Designing a minibinder against a DUF5004 protein

The target is a DUF5004 domain-containing protein from Bacteroidota.

Target sequence: MHNMKFTRRFFIPCILLTIMVWASCKVDKVSPVTESVKDISGTWKVIKATRNGTDITAYNGVDFSQFSIVFKSGTYTLNNRLPFLTDTSGTYSLNDPQYPMQISFAPVGETAIKTDFVYPIVTGVRNIDLTFSANPGCNSNIYIYTLQKVN

The starting minibinder has 88 residues: MSEVKLKLKHMEIEEDPEDPNYLIARARFEADSSNVREVADAARNKAAEIVQERGYEIDLGNHDTSPTVKVEGDKAIANVSVRFKLKQ

Computed backbone of the complex, before any changes:
Amino acid sequence: MHNMKFTRRFFIPCILLTIMVWASCKVDKVSPVTESVKDISGTWKVIKATRNGTDITAYNGVDFSQFSIVFKSGTYTLNNRLPFLTDTSGTYSLNDPQYPMQISFAPVGETAIKTDFVYPIVTGVRNIDLTFSANPGCNSNIYIYTLQKVN
Amino acid sequence: MSEVKLKLKHMEIEEDPEDPNYLIARARFEADSSNVREVADAARNKAAEIVQERGYEIDLGNHDTSPTVKVEGDKAIANVSVRFKLKQ
């Protein structure tokens, strides 16, 4: 009666082919699982401010290092204020949670403000840059605030 | 899905200062699209592909990138940070 077991001879070629495929198989390129939702939650301190390229961080009578913002669950809370942007806490949103390029601030009882948002390349301490024009007022003034995460 | 054409302008790889088990590839691309999401997706995928082609092994699954996309007319400049972990 013919043996139901596979002959060694036929298995040897198949095993060798399998081994060759495994040995020559590079790990396929990583197909990213969905890009992470960016989470800017935390406390951020203003560490630099410029107006039209001029550093105003330590401008006479104003110390920008005292200004900070807490982002939490779609709300922002100001420790003091963000001069030339808003004095009022409220809600915020990112224009794209995976690839944010703008933050919209909606201060309570005020018109929403859109700012250009740069979420820095990950390395060490997180910074974000906000770029905006003062409102109300002259549109020719361009402000850039650099915020650094403190917690 | 339409393919965004990318031209690699710069790439460097450095150690993640917060976690020595990770590396960060920082890549800059020129893209022939002004669609921010398409460019961002293409750039991060291309950067990860280049890292693997250079012989690095990465932890499959959870990759976090931090793309920036600056639109310039019908083109864009993309900067991508791809954080990856050496296989244990």

The site on the target consists mostly of loops and draws on three stretches: P32 to K38, D96 to M101, and V118 to R126. All structures and binding changes below come from computational prediction, and none from measurement. Each new design is made from, and compared with, the best so far, called the working design.

1. Our calculations indicate that A40→T with D64→N disfavors complex formation. The first mutation adds a branched side chain to helix 1, and the second removes a charge from strand 3. Neither this design nor the starting one can be placed reliably on the target, so contacts cannot explain the result.

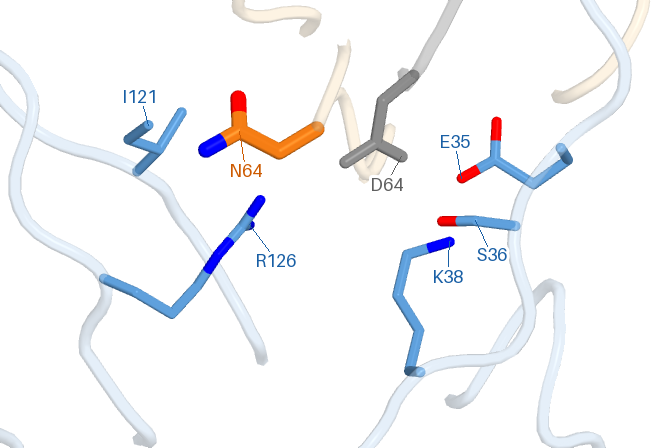
Binder mutation D64→N, with the old side chain gray, the new one orange, and target E35, S36, K38, I121 and R126 blue. Each close-up shows one of several predicted models, with close polar atoms joined by dashes; the description keeps to bonds found in a majority of the models.

2. A double arginine replacement, R26→L and R37→H, is predicted to weaken binding. Strand 2 and helix 1 both lose positive charge, but the binder's position remains too uncertain to say why that might matter.

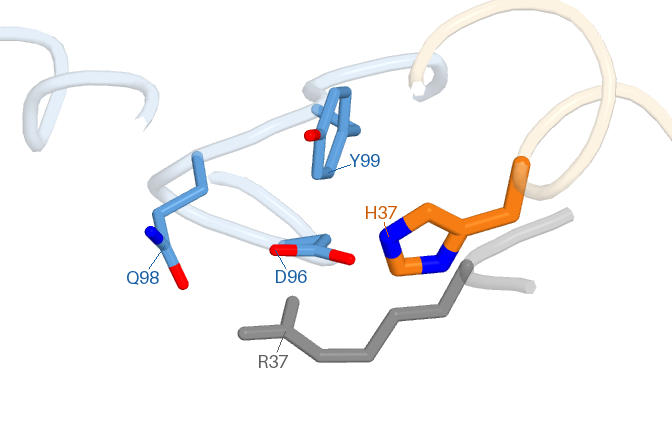
Binder mutation R37→H with target D96, Q98 and Y99.

3. I24→L, D41→G, R44→E and D64→R together are predicted to make a poorer binder than the working design. They reshape a side chain in strand 2, put a flexible glycine into helix 1, and reverse charges in that helix and strand 3. No dependable complex emerges, and their effects cannot be separated.

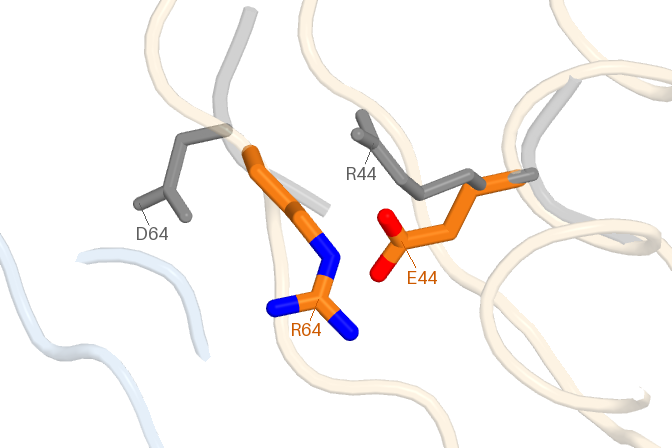
Binder mutations D64→R and R44→E, with the old binder laid onto the new pose and no target residue near enough to draw.

4. With R37→F and E49→D, predicted binding suffers. Helix 1 exchanges a positive charge for an aromatic ring, and one of its acidic side chains shortens. Again there are no trustworthy contacts to interpret.

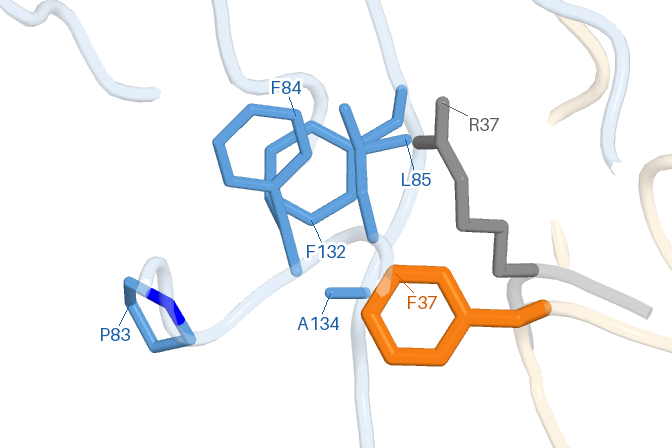
Binder mutation R37→F with target P83, F84, L85, F132 and A134, the old binder laid onto the new pose.

5. The T65→E design is expected to show weaker binding than the working design. Glutamate generally suits a strand less well than threonine, which may matter in strand 3, though the modelled complex is too uncertain to offer an explanation. The starting sequence remains the working design.

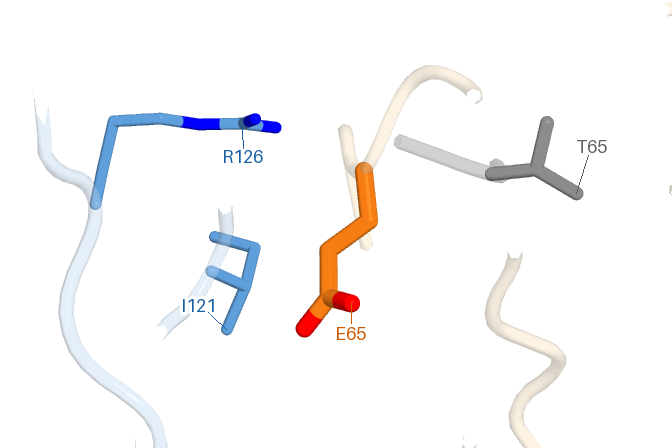
Binder mutation T65→E with target I121 and R126, the old binder laid onto the new pose.

6. A loop mutation, H63→V, is predicted to strengthen binding greatly. The binder now takes a definite position on the target, yet V63 only grazes target E35, too little to explain the gain. Valine favors an extended backbone, so it may help shape the segment leading into strand 3. This becomes the working design.

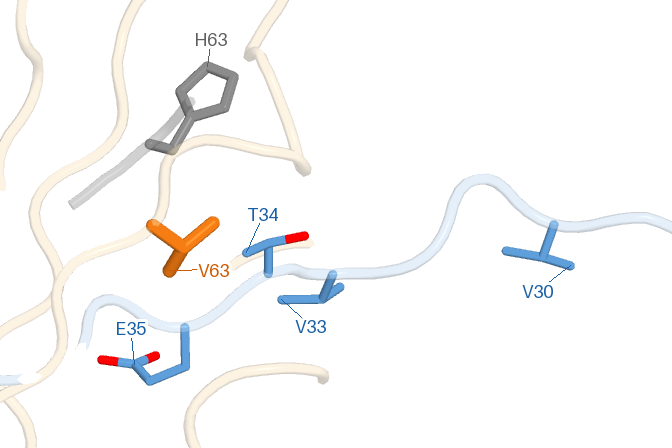
Binder mutation H63→V with target V30, V33, T34 and E35.

7. E18→A and N62→G, both in loops, are predicted to make a better binder than the working design. Position 18 brushes target T123 before and after. N62 has no consistent partner, whereas the G62 backbone hydrogen-bonds to the backbone of target T34 and to target S36. Nearby, binder D64 stops packing against target I121, and the backbone of binder T65 switches its hydrogen bond from target K38 to R126. Glycine's flexibility may let the loop lie closer, although neither mutation is tested alone. Both are carried forward.

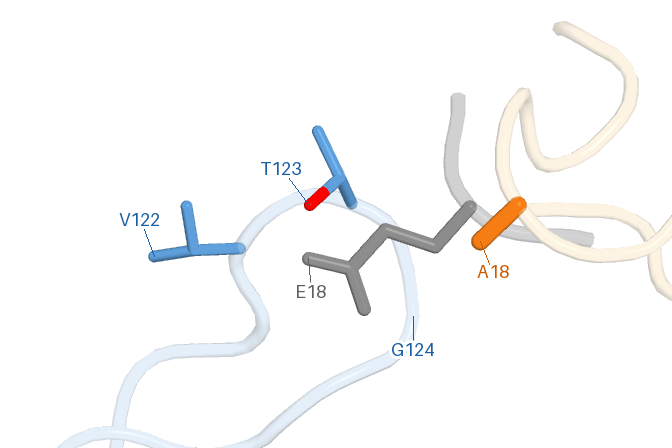
Binder mutation E18→A with target V122, T123 and G124.

8. Our calculations indicate that R37→W with S66→L strongly disfavors complex formation. In the working design, R37 in helix 1 forms a salt bridge with target D96, hydrogen-bonds to Q98 and rests against Y99. Binder S66 in strand 3 hydrogen-bonds to the backbone of target Y119 and packs against I121. Tryptophan cannot supply the charge, nor leucine the hydroxyl, and the binder no longer settles reliably on the target. Either loss could be responsible.

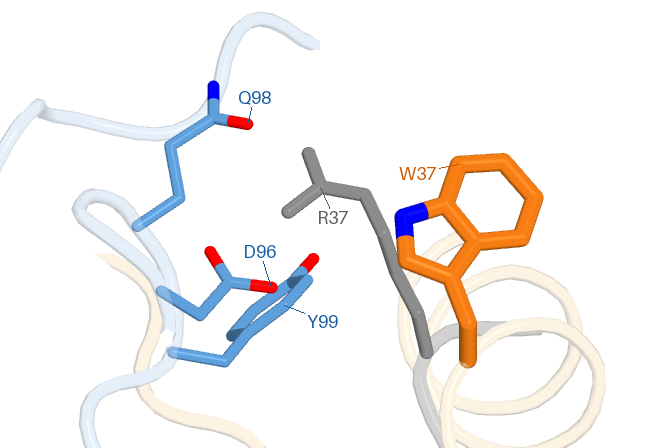
Binder mutation R37→W with target D96, Q98 and Y99, the variant laid onto the earlier design's pose.

9. A fourfold change, R26→E, R44→A, V63→T and D64→L, is predicted to weaken binding greatly. Beforehand, binder R26 hydrogen-bonds to the backbone of target I121. Binder R44 lies against target V33 and E35, forming a salt bridge with E35 and a hydrogen bond to Y99. Binder V63 by now packs against target V33 and pairs its backbone with T34 and S36, while binder D64 forms salt bridges with target K38 and R126. The mutant has no dependable placement, plausibly because so much complementary charge is gone, but no single mutation can be blamed.

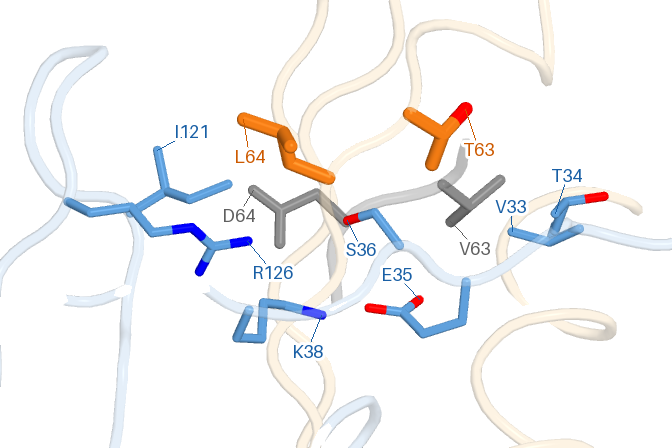
Binder mutations D64→L and V63→T with target V33 to S36, K38, I121 and R126.

10. With A40→H, predicted binding suffers badly. Both residues pack from helix 1 against target Y99. Elsewhere, binder P67 loses its packing against target M101, and binder S81 comes to rest on target I121. The larger ring may wedge the helix away from a close fit. A need for a small residue would also agree with design 1, though the threonine there is not tested alone.

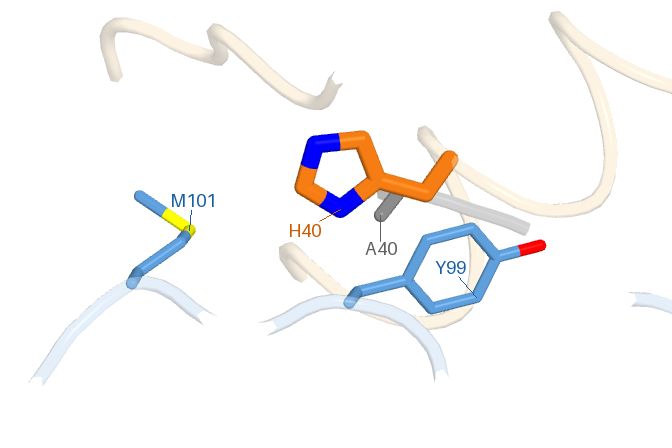
Binder mutation A40→H with target Y99 and M101.

11. The A18→P design is expected to show weaker binding than the working design. Proline packs against target T123, which alanine only skims, so the contacts do not account for the decline. A second proline directly after binder P17 may constrain the loop unfavorably.

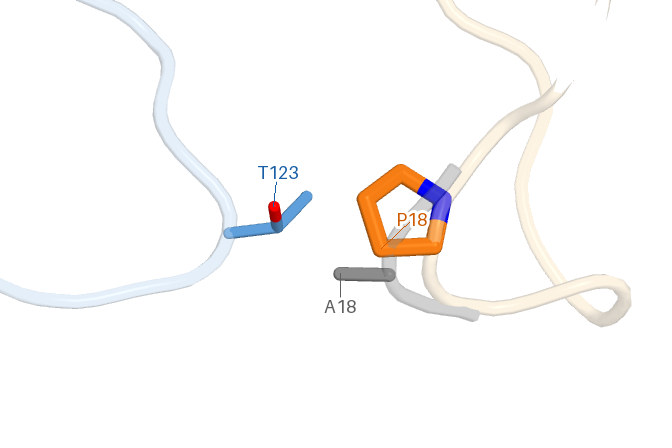
Binder mutation A18→P with target T123, the old binder laid onto the new pose.

12. A strand 3 mutation, D64→S, is predicted to weaken binding. Aspartate forms salt bridges with target K38 and R126, despite lying near the like-charged E35. Serine makes only glancing contact with target E35, S36, K38 and I121. The backbone hydrogen bond of binder T65 returns from target R126 to K38, binder S81 packs against target I121, and binder R83 hydrogen-bonds to target T123. The salt bridges appear to be worth more than these additions and the relief of repulsion combined.

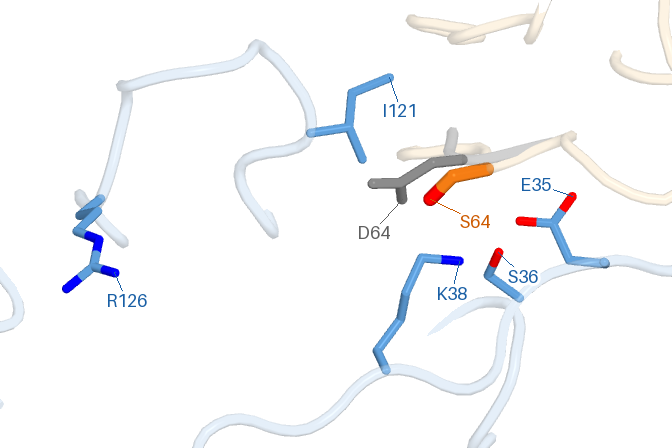
Binder mutation D64→S with target E35, S36, K38, I121 and R126.

13. L23→I, V36→K, G61→T and S81→A together are predicted to make a better binder than the working design. Their own contacts hardly change. Position 23 in strand 2 still has no regular partner, loop position 61 grazes target T34, and position 81 in strand 4 grazes target I121. In helix 1, K36 packs against target M101 as valine does, probably through its hydrocarbon stem. Elsewhere, binder R37 gains packing against target D96, and the binder's G62 backbone gains further hydrogen bonding to target T34. Binder T65 loses its backbone bond to target R126, and binder R83 its packing against target I121. No one mutation clearly explains the gain, and all four are carried forward.

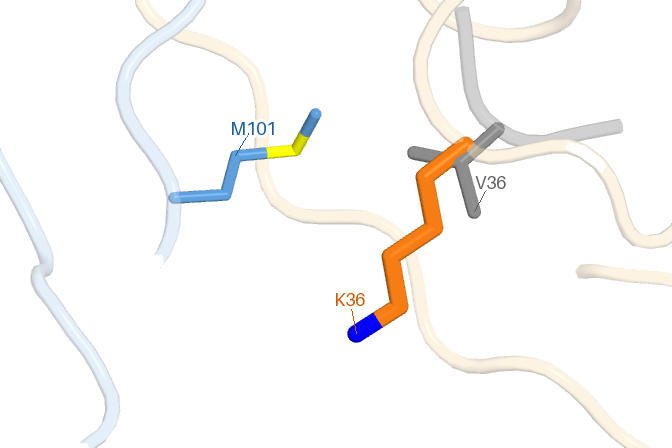
Binder mutation V36→K with target M101.

14. With A47→I, predicted binding is essentially unaffected. Neither residue at this helix 1 position makes lasting contact with the target. Binder I24 gains packing against target I121, and the binder's T65 backbone regains its bond to target R126, without evident benefit. The working design keeps alanine.

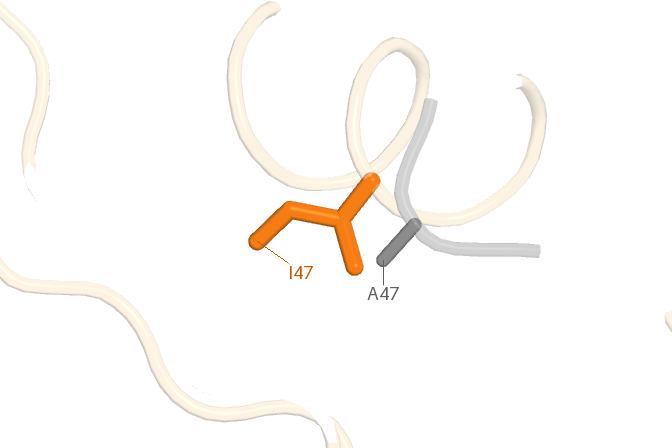
Binder mutation A47→I, with no target residue near enough to draw.

15. The design with P17→A, R26→K, R44→H and L60→Y is expected to show weaker binding than the working design. Loop position 17 still packs against target T123, but K26 lacks arginine's hydrogen bond to the backbone of target I121. H44 lies against target V33, E35 and Y99, yet trades the E35 salt bridge for a hydrogen bond and no longer bonds to Y99. Loop residue L60 packs against target V33 and pairs its backbone with T34, whereas Y60 rests on target V30. Binder G62 also loses its bonds to target T34. Loosened backbone pairing and the lost arginine contacts may both contribute.

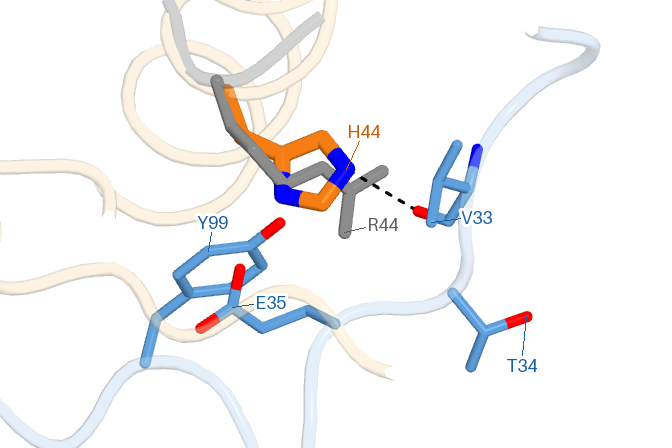
Binder mutation R44→H with target V33, T34, E35 and Y99, the old binder laid onto the new pose.

16. Our calculations indicate that I24→F with D41→S strongly disfavors complex formation. In strand 2, F24 packs against target I121, which isoleucine scarcely reaches. However, binder R26 loses its hydrogen bond to that residue's backbone, and binder S66 stops packing against it. In helix 1, S41 still lies against target Y99 but lacks aspartate's hydrogen bond to it. Crowding around target I121, the missing bond to Y99, or both may be the cause.

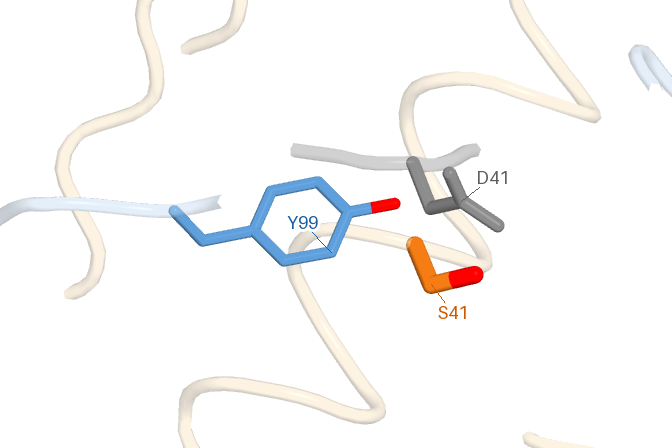
Binder mutation D41→S with target Y99.

Design 13 is the best overall, carrying E18→A, L23→I, V36→K, G61→T, N62→G, H63→V and S81→A. It is predicted to bind far better than the starting design, and its interface is modelled with confidence.

Final sequence: MSEVKLKLKHMEIEEDPADPNYIIARARFEADSSNKREVADAARNKAAEIVQERGYEIDLTGVDTSPTVKVEGDKAIANVAVRFKLKQ

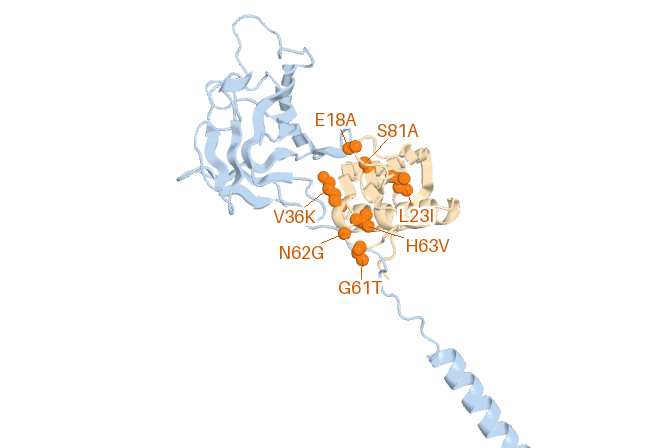
The final complex, with the target pale blue, the binder pale orange, and side chains that differ from the start as orange spheres.

Against this target, the predictions favor a binder loop whose backbone pairs with target T34 and S36. Valine at 63 has the clearest support, accompanied by glycine at 62 and leucine at 60. They also favor matched charges: an acidic residue at 64 for target K38 and R126, and arginines at 37 and 44 for target D96 and E35, respectively.

Around target Y99 and M101, the favored binder offers a small residue at 40, a hydrogen-bond acceptor at 41, and packing from K36, T65, P67 and V69. Binder R26 and S66 reach the backbone of target I121 and Y119, respectively. Support for the arginines, and for positions 41, 60, 62 and 66, rests on contacts and combined mutations, so it is less certain.

The predictions argue against bulk at 40, proline at 18 and removal of the salt-bridging charges, and more tentatively against glutamate at 65 or aromatic rings at 24 and 60. Added packing is not expected to help when it costs these salt bridges and hydrogen bonds.